Student: Which surface of the target, an acyltransferase from Klebsiella pneumoniae, does this 82-residue minibinder cover?

The target sequence is: MFRLVYKKNILTSPKVKIKNIKNIKFHKNSNLIVGLSNVSHVNNNSICYINNRGEMHVSGNVFIAKSVRVDIADSSKIILNDCYIGPETDLISYSGISIGKGSMVSWRVQFLDEDFHLVSYNDKKPKDGKITIGENCLIGNNVAINKGCIIADGCVVASHSVVNGVSLRKIVL

The starting binder is: MSEEEEEKKIEEDFLRKFMLRHLDVLLKAMGIPPKEQEEIKEALKKAPMEGGEIEFEYKNYRVLFGMSGRKGDPKEEVIKLN

Co-folded model of the target and the binder:
Amino acid sequence: MFRLVYKKNILTSPKVKIKNIKNIKFHKNSNLIVGLSNVSHVNNNSICYINNRGEMHVSGNVFIAKSVRVDIADSSKIILNDCYIGPETDLISYSGISIGKGSMVSWRVQFLDEDFHLVSYNDKKPKDGKITIGENCLIGNNVAINKGCIIADGCVVASHSVVNGVSLRKIVL
Amino acid sequence: MSEEEEEKKIEEDFLRKFMLRHLDVLLKAMGIPPKEQEEIKEALKKAPMEGGEIEFEYKNYRVLFGMSGRKGDPKEEVIKLN
């Protein structure tokens, strides 16, 4: 049995857990829908889990499908702008994640802006771990988006890609 | 309408909204005349969606939108036929 739950600017299915829901910051006329999905043949056994220990900003209308995990560290923030987050996608943020207006993220995409236990390998200089997805991007299924990635407006990222670094000028024609 | 159909409709409406935004940008970049742009966008609003994908023809255009559905890779294309 399915029930929608309304709290302020948030519409959820029953199998959604949101910690610190009052700390989600909504821009004017902004709404969040969490825990619905019928786009793919994703198994419905997992809940959506939003663990906001830092900041979560919602601008426009944001859709978070079933079985999505959002985990925001106390020093970090996630900024979601009028976008779609597909089922079983993970948004794990220690440095920051921003997703631009109109972008669609498919299923089983992993955002991880920290590479735990790898910082000592090559004595490399630290870089900004923040992940920035531009406007009107289309991110395919099973894509891994690693720390420091910048994906330019209008990019289409092929399914099963591992994205490291900056993708600046993709215009799809 | 069953609860599953209502949930499906909510998600499809959301996806169709974003597809319309992407389509608008693409049609302008292709230089398609404004009247045809509006007609193609109206057709997208009515096209059936299957598994998160929309495919239809309007006049001499074929339009394909899909995130990662049954065909694997994401697509957003407008193809001029003939």
């Amino acid at each position: 049995m399915f029930r929608l739950v309304y709290k302020k600017n948030i519409l959820t299915s029953p199998k959604v857990k949101i910690k610190n829901i009052k700390n989600i910051k909504f821009h004017k006329n902004s709404n969040l829908i969490v825990g619905l999905s019928n786009v793919s043949h994703v198994n419905n056994n997992s809940i959506c889990y939003i663990n906001n220990r830092g900041e979560m900003h919602v601008s426009g209308n944001v859709f978070i499908a079933k079985s999505v995990r959002v985990d925001i560290a106390d020093s970090s923030k996630i900024i979601l702008n009028d976008c779609y987050i597909g089922p079983e996608t993970d948004l794990i943020s220690y440095s920051g994640i921003s997703i631009g207006k109109g972008s669609m993220v498919s299923w089983r995409v992993q955002f991880l802006d920290e590479d735990f236990h790898l910082v000592s390998y090559n004595d490399k200089k630290p870089k900004d771990g923040k992940i920035t997805i531009g406007e009107n991007c289309l991110i395919g299924n099973n894509v891994a988006i690693n720390k420091g990635c910048i994906i330019a407006d209008g990019c289409v990222v092929a399914s099963h890609s591992v994205v490291n670094g900056v993708s600046l000028r993709k215009i799809v024609l | 309408m069953s609860e599953e159909e209502e949930e499906k409709k909510i998600e499809e409406d959301f996806l169709r909204k974003f597809m319309l935004r992407h389509l608008d940008v693409l049609l302008k970049a292709m230089g398609i005349p404004p009247k045809e742009q509006e007609e193609i966008k109206e057709a997208l609003k009515k096209a059936p969606m299957e598994g998160g994908e929309i495919e239809f023809e309007y006049k001499n255009y074929r339009v394909l939108f899909g995130m990662s559905g049954r065909k694997g890779d994401p697509k957003e294309e407008v193809i001029k036929l003939n």

Tutor: It covers a face of short strands and loops. The binder's first helix lies across target L36, F63, Y84 and M104, while a later binder loop reaches target S106, L138 and N141. The structures and binding effects here are a model's predictions, plausible guesses rather than measurements.

Student: Each trial is compared with the best design so far, the incumbent. What happens with the first binder swaps, E3F and K8T?

Tutor: Early in the helix, E3 touches target F2 and hydrogen bonds to its backbone, while K8 rests on target N38. The variant scores about level with the start, which stays the incumbent. F3 now lies against target M1, and T8 only grazes target N38 and V39. These peripheral contacts may be easy to trade.

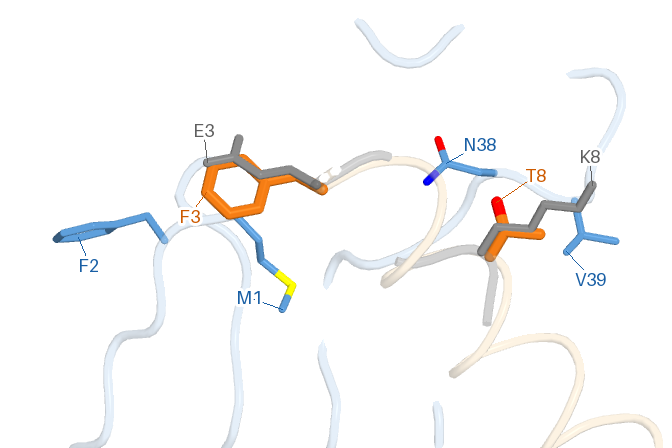
E3F and K8T are shown by target M1, F2, N38 and V39, with old side chains gray, new ones orange and target residues blue. Dashes in these pictures mark polar contacts in a single prediction; the description keeps to bonds found in a majority of the models.

Student: What about F14D, L15D and D73E?

Tutor: Helix residue F14 sits against target I33, N61, V62 and F63, and L15 against target Y84. Loop residue D73 skims target A158 and S159. This variant is far less likely to bind, by the model, and has no reliable placement. Burying carboxylates on a largely nonpolar patch is probably costly, though no swap is tested alone.

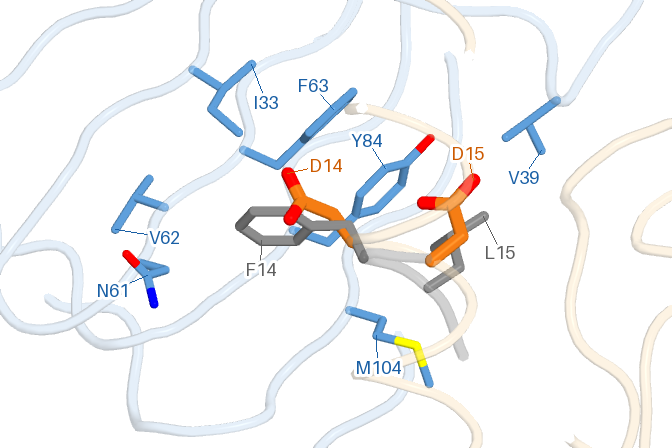
F14D and L15D are overlaid on the earlier pose, near target I33, F63 and Y84.

Student: And L15W, H22S and L26F, all in the helix?

Tutor: L15 touches target Y84, and L26 target L173. H22 hydrogen bonds to the backbone of target G102 and leans on target M104 and N136. The predicted effect is strongly negative, leaving no trustworthy contacts to read. Serine may be too short for that hydrogen bond, or the larger rings may not fit.

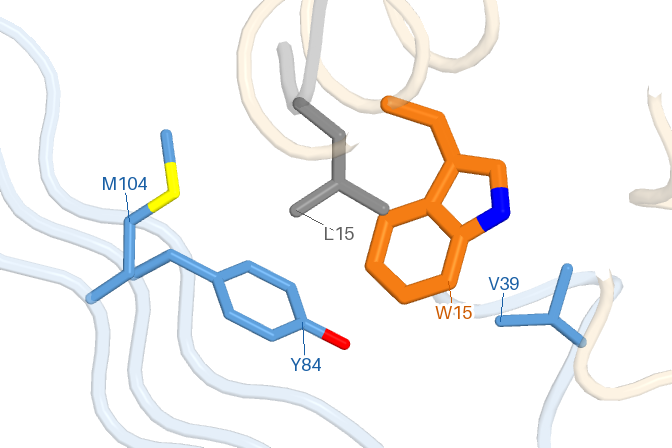
L15W is shown with target V39, Y84 and M104.

Student: How do K17H, H22L and P74I fare?

Tutor: K17 forms a salt bridge with target D82, H22 has its bond to target G102, and loop residue P74 nestles against target L138, G140, V156 and A158. The variant scores far below the incumbent. Its position is uncertain, but leucine's side chain cannot hydrogen bond and histidine is mostly uncharged, so both polar links may suffer. Isoleucine could also crowd the loop.

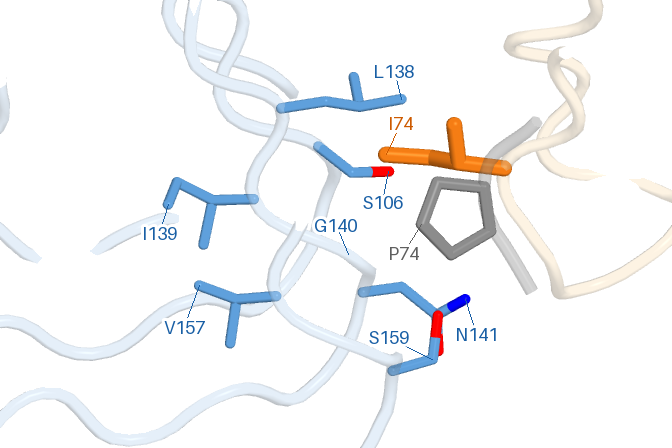
P74I is shown among target L138, G140 and N141.

Student: What follows from F18K with H22W?

Tutor: F18, in the helix, covers target D82, C83, Y84, G102 and M104, and H22 sits a turn further on, by target G102 and N136. The modelled interface deteriorates sharply, and no dependable arrangement emerges. A buried lysine charge or an oversized tryptophan could each be responsible.

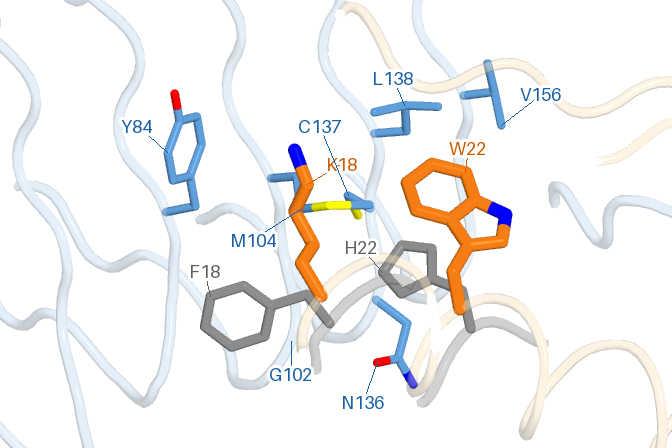
H22W and F18K are overlaid on the earlier pose, near target Y84, G102, M104 and N136.

Student: And E11K with F18Y?

Tutor: Helix residue E11 hydrogen bonds to target S37 and Y84 and the backbone of target N38 and V39, and also touches target F63. F18 occupies the patch by target Y84 and M104. The predicted effect is heavily negative, with no clear docking position. Lysine cannot accept hydrogen bonds as glutamate does, and tyrosine's hydroxyl may lack room.

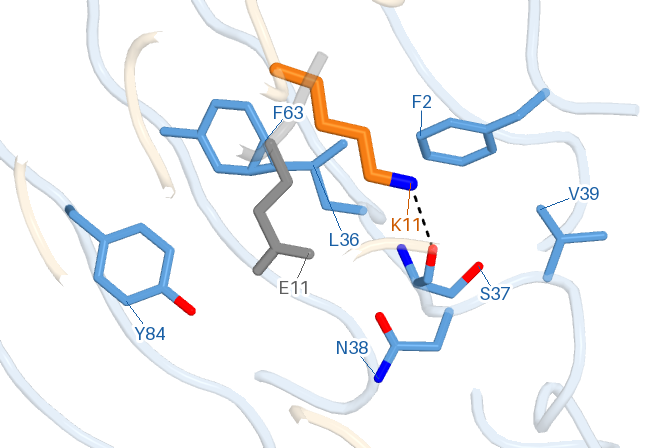
E11K is shown with target S37, N38, V39, F63 and Y84.

Student: What do E11R and P74M do?

Tutor: They replace the glutamate bonded to target S37 and Y84 and the proline beside target L138 and G140. The design scores far below the start, which is still the incumbent, and cannot be placed with confidence. A long, positive side chain may suit binder position 11 poorly, though methionine's bulk is another suspect.

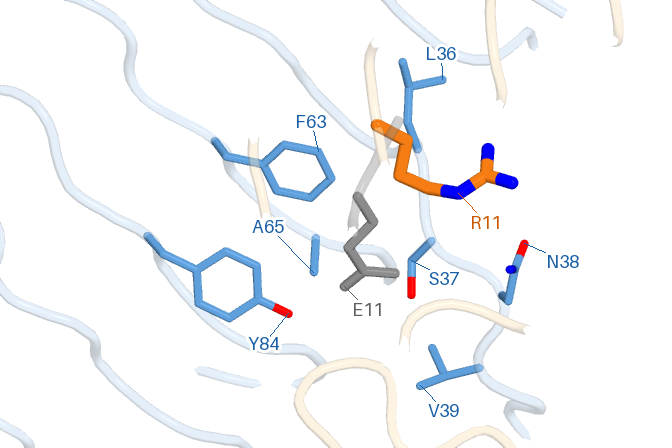
E11R is shown with target S37, V39, F63 and Y84.

Student: And E11F with P74A, at the same positions?

Tutor: Again the swaps remove E11's hydrogen bonds and P74's ring from the target surface. This variant is far more likely to bind, by the model, and becomes the incumbent. F11 lies against target S37, N38, V39, F63 and Y84. A74 touches target W107, and its backbone hydrogen bonds to target N141. Binder H22 also gains target C137 and L138. Aromatic packing may compensate for the lost bonds, and alanine may let the loop resettle, but their shares cannot be separated.

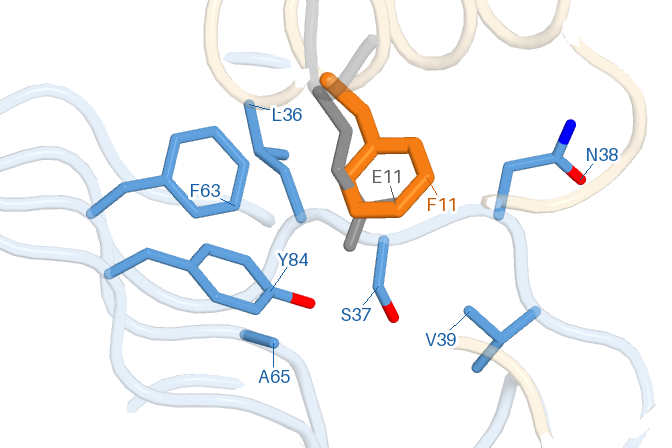
E11F is shown with target S37, N38, V39, F63 and Y84.

Student: What does G72T do alone?

Tutor: G72, in the binder loop, just brushes target W107. The predicted effect is negative, so glycine stays. Threonine makes the same faint contact, so the contacts don't explain it. Perhaps the loop needs a backbone shape that glycine adopts more easily.

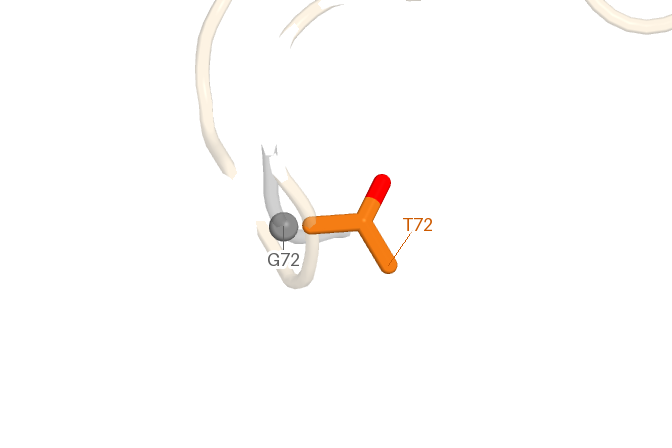
G72T is shown with no target residue near enough to draw.

Student: What about F11E, G51D and G69P?

Tutor: F11 rests on the target from S37 to V39, and on its F63 and Y84. Of the loop glycines, G51 grazes target N38 and V39, and G69 target W107. The modelled interface improves, and all three swaps carry forward. E11 regains hydrogen bonds to target S37, Y84 and the N38 backbone, P69 meets target S40 and W107, and D51 remains marginal. Binder R70 gains a hydrogen bond to target H41, while binder M67 loses target L138. Proline may stiffen the loop while adding packing.

With glutamate restored, phenylalanine is evidently dispensable here. That hints that P74A matters in the earlier gain, without isolating it.

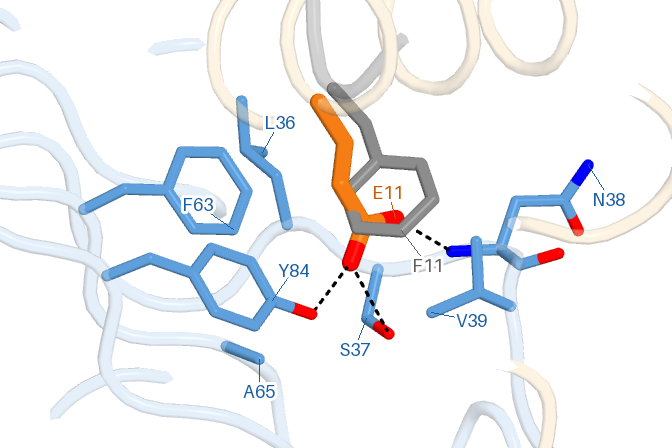
F11E is shown with target S37, N38, F63 and Y84.

Student: How does R70K compare?

Tutor: Loop residue R70 touches target H41 and hydrogen bonds to it. The predicted effect is neutral, and the incumbent keeps arginine. Lysine settles against target S40 instead, suggesting that the bond to H41 is replaceable.

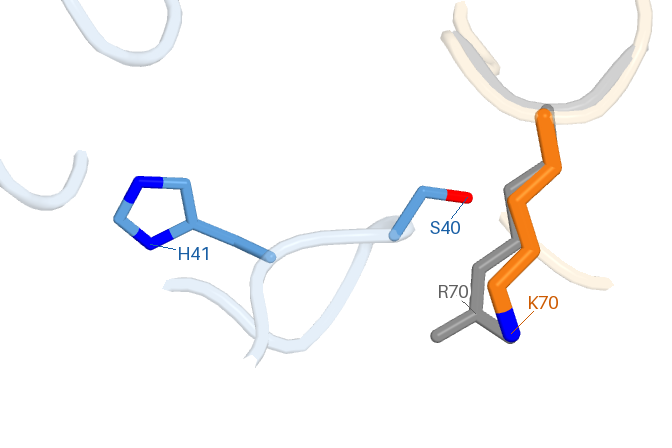
R70K is shown with target S40 and H41.

Student: And F18L?

Tutor: F18 spans target D82, C83, Y84, G102 and M104. The variant scores above the incumbent and replaces it. Leucine keeps those contacts except D82. Binder F14 gains target C83 and loses target I33, and binder K17 loses its salt bridge to target D82. This single swap earns the credit, plausibly because a smaller hydrophobic side chain lets the helix seat more comfortably.

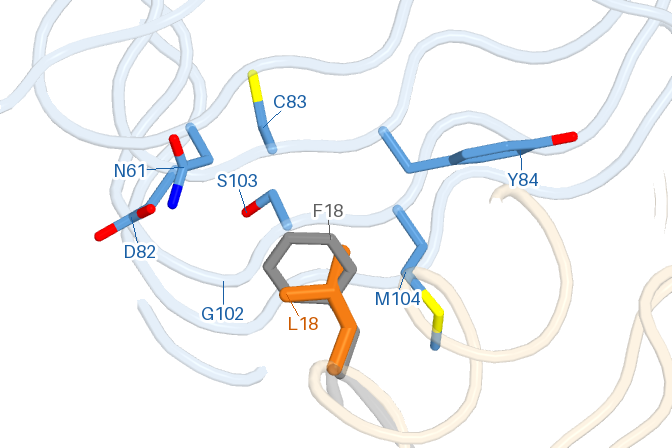
F18L is shown with target D82, C83, Y84, G102 and M104.

Student: What happens with F14L and A74K?

Tutor: F14 now contacts target N61, V62, F63, C83 and Y84, while A74 meets target W107 and N141. By the model, this design is much less likely to bind, and its placement is unresolved. Leucine may underfill the ring's broad site, or lysine may be too large for the loop's position. Neither is kept.

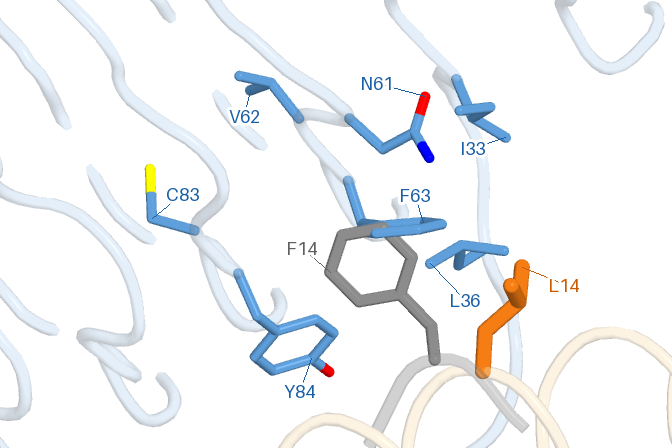
F14L is shown with target N61, V62, F63, C83 and Y84.

Student: And E6F, K75A and E76L?

Tutor: Helix residue E6 forms a salt bridge with target R3. In the binder's third strand, K75 skims target L138, and E76 lies on target L138 and V156. The modelled interface deteriorates greatly, so the incumbent stands. F6 trades the salt bridge for contact with target F2, and A75 and L76 scarcely reach target L138. Binder E11 loses its bond to the backbone of target V39, and binder H22 loses target M104. These losses presumably outweigh gains such as a hydrogen bond from binder D51 to target S40.

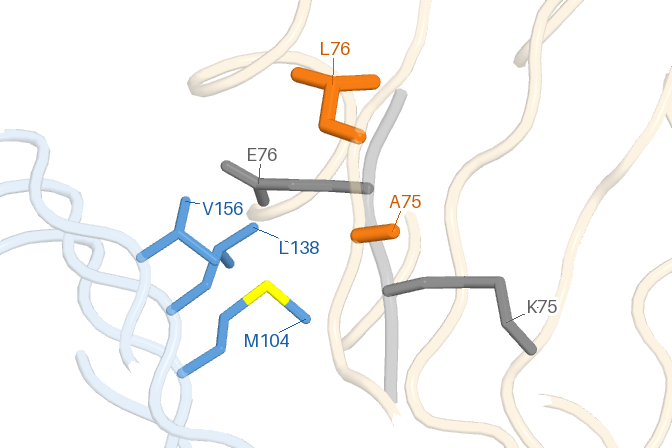
E76L and K75A are shown with target M104, L138 and V156.

Student: What about E7V, E11T and K17L in the helix?

Tutor: E7 pairs with target R3 and touches target L36. E11 hydrogen bonds to target Y84 and the V39 backbone, and K17 only brushes target N61 and D82. The variant is about as likely to bind, by the model, and the incumbent stays. V7 contacts target F2 and L36, T11 contacts target N38 and F63, and L17 has no lasting partner. New packing may offset the lost polar links.

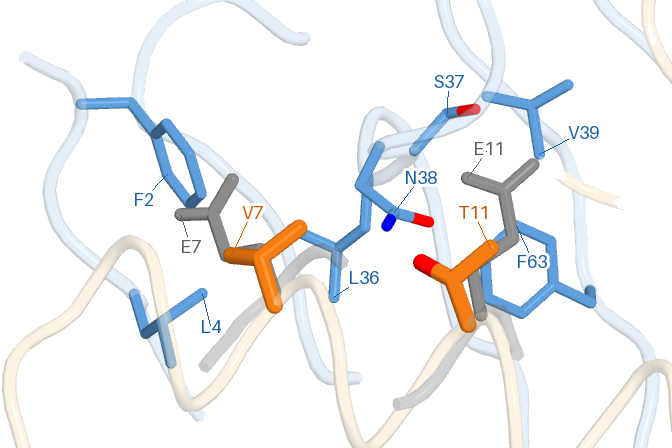
E11T and E7V are shown with target F2, L36, N38 and F63.

Student: Which design comes out best overall?

Tutor: It carries F18L, G51D, G69P and P74A, scores far above the start, and has a confidently predicted interface.

Its sequence is: MSEEEEEKKIEEDFLRKLMLRHLDVLLKAMGIPPKEQEEIKEALKKAPMEDGEIEFEYKNYRVLFGMSPRKGDAKEEVIKLN

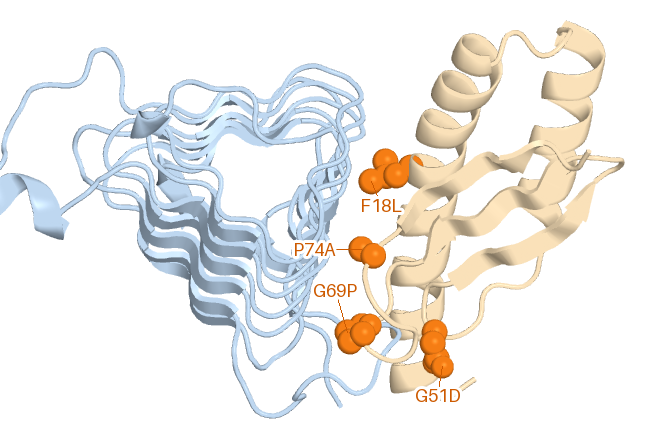
The final complex is shown with the target pale blue, the binder pale orange and side chains changed from the start as orange spheres.

Student: So what does this target want from a binder?

Tutor: The predictions favor a hydrophobic helix face, with binder F14, L15, L18 and M19 covering the patch around target F63, Y84 and M104. At position 18, leucine is preferred to phenylalanine. Binder H22 borders this patch with a hydrogen bond to the backbone of target G102. Position 11 accommodates glutamate, phenylalanine or threonine in the combinations tried.

In the binder loop, they favor glycine over threonine at 72, and designs with compact P69 and A74 against target W107, with A74's backbone bonded to target N141. Binder positions 3, 8 and 70 look tolerant.

They disfavor designs with charges at 14, 15 or 18, lysine or arginine at 11, a smaller residue at 14, replacements for H22, bulky residues at 74, or nonpolar replacements for E6, K75 and E76 together. Those warnings all come from combined swaps, so each marks a likely risk rather than a proven cause.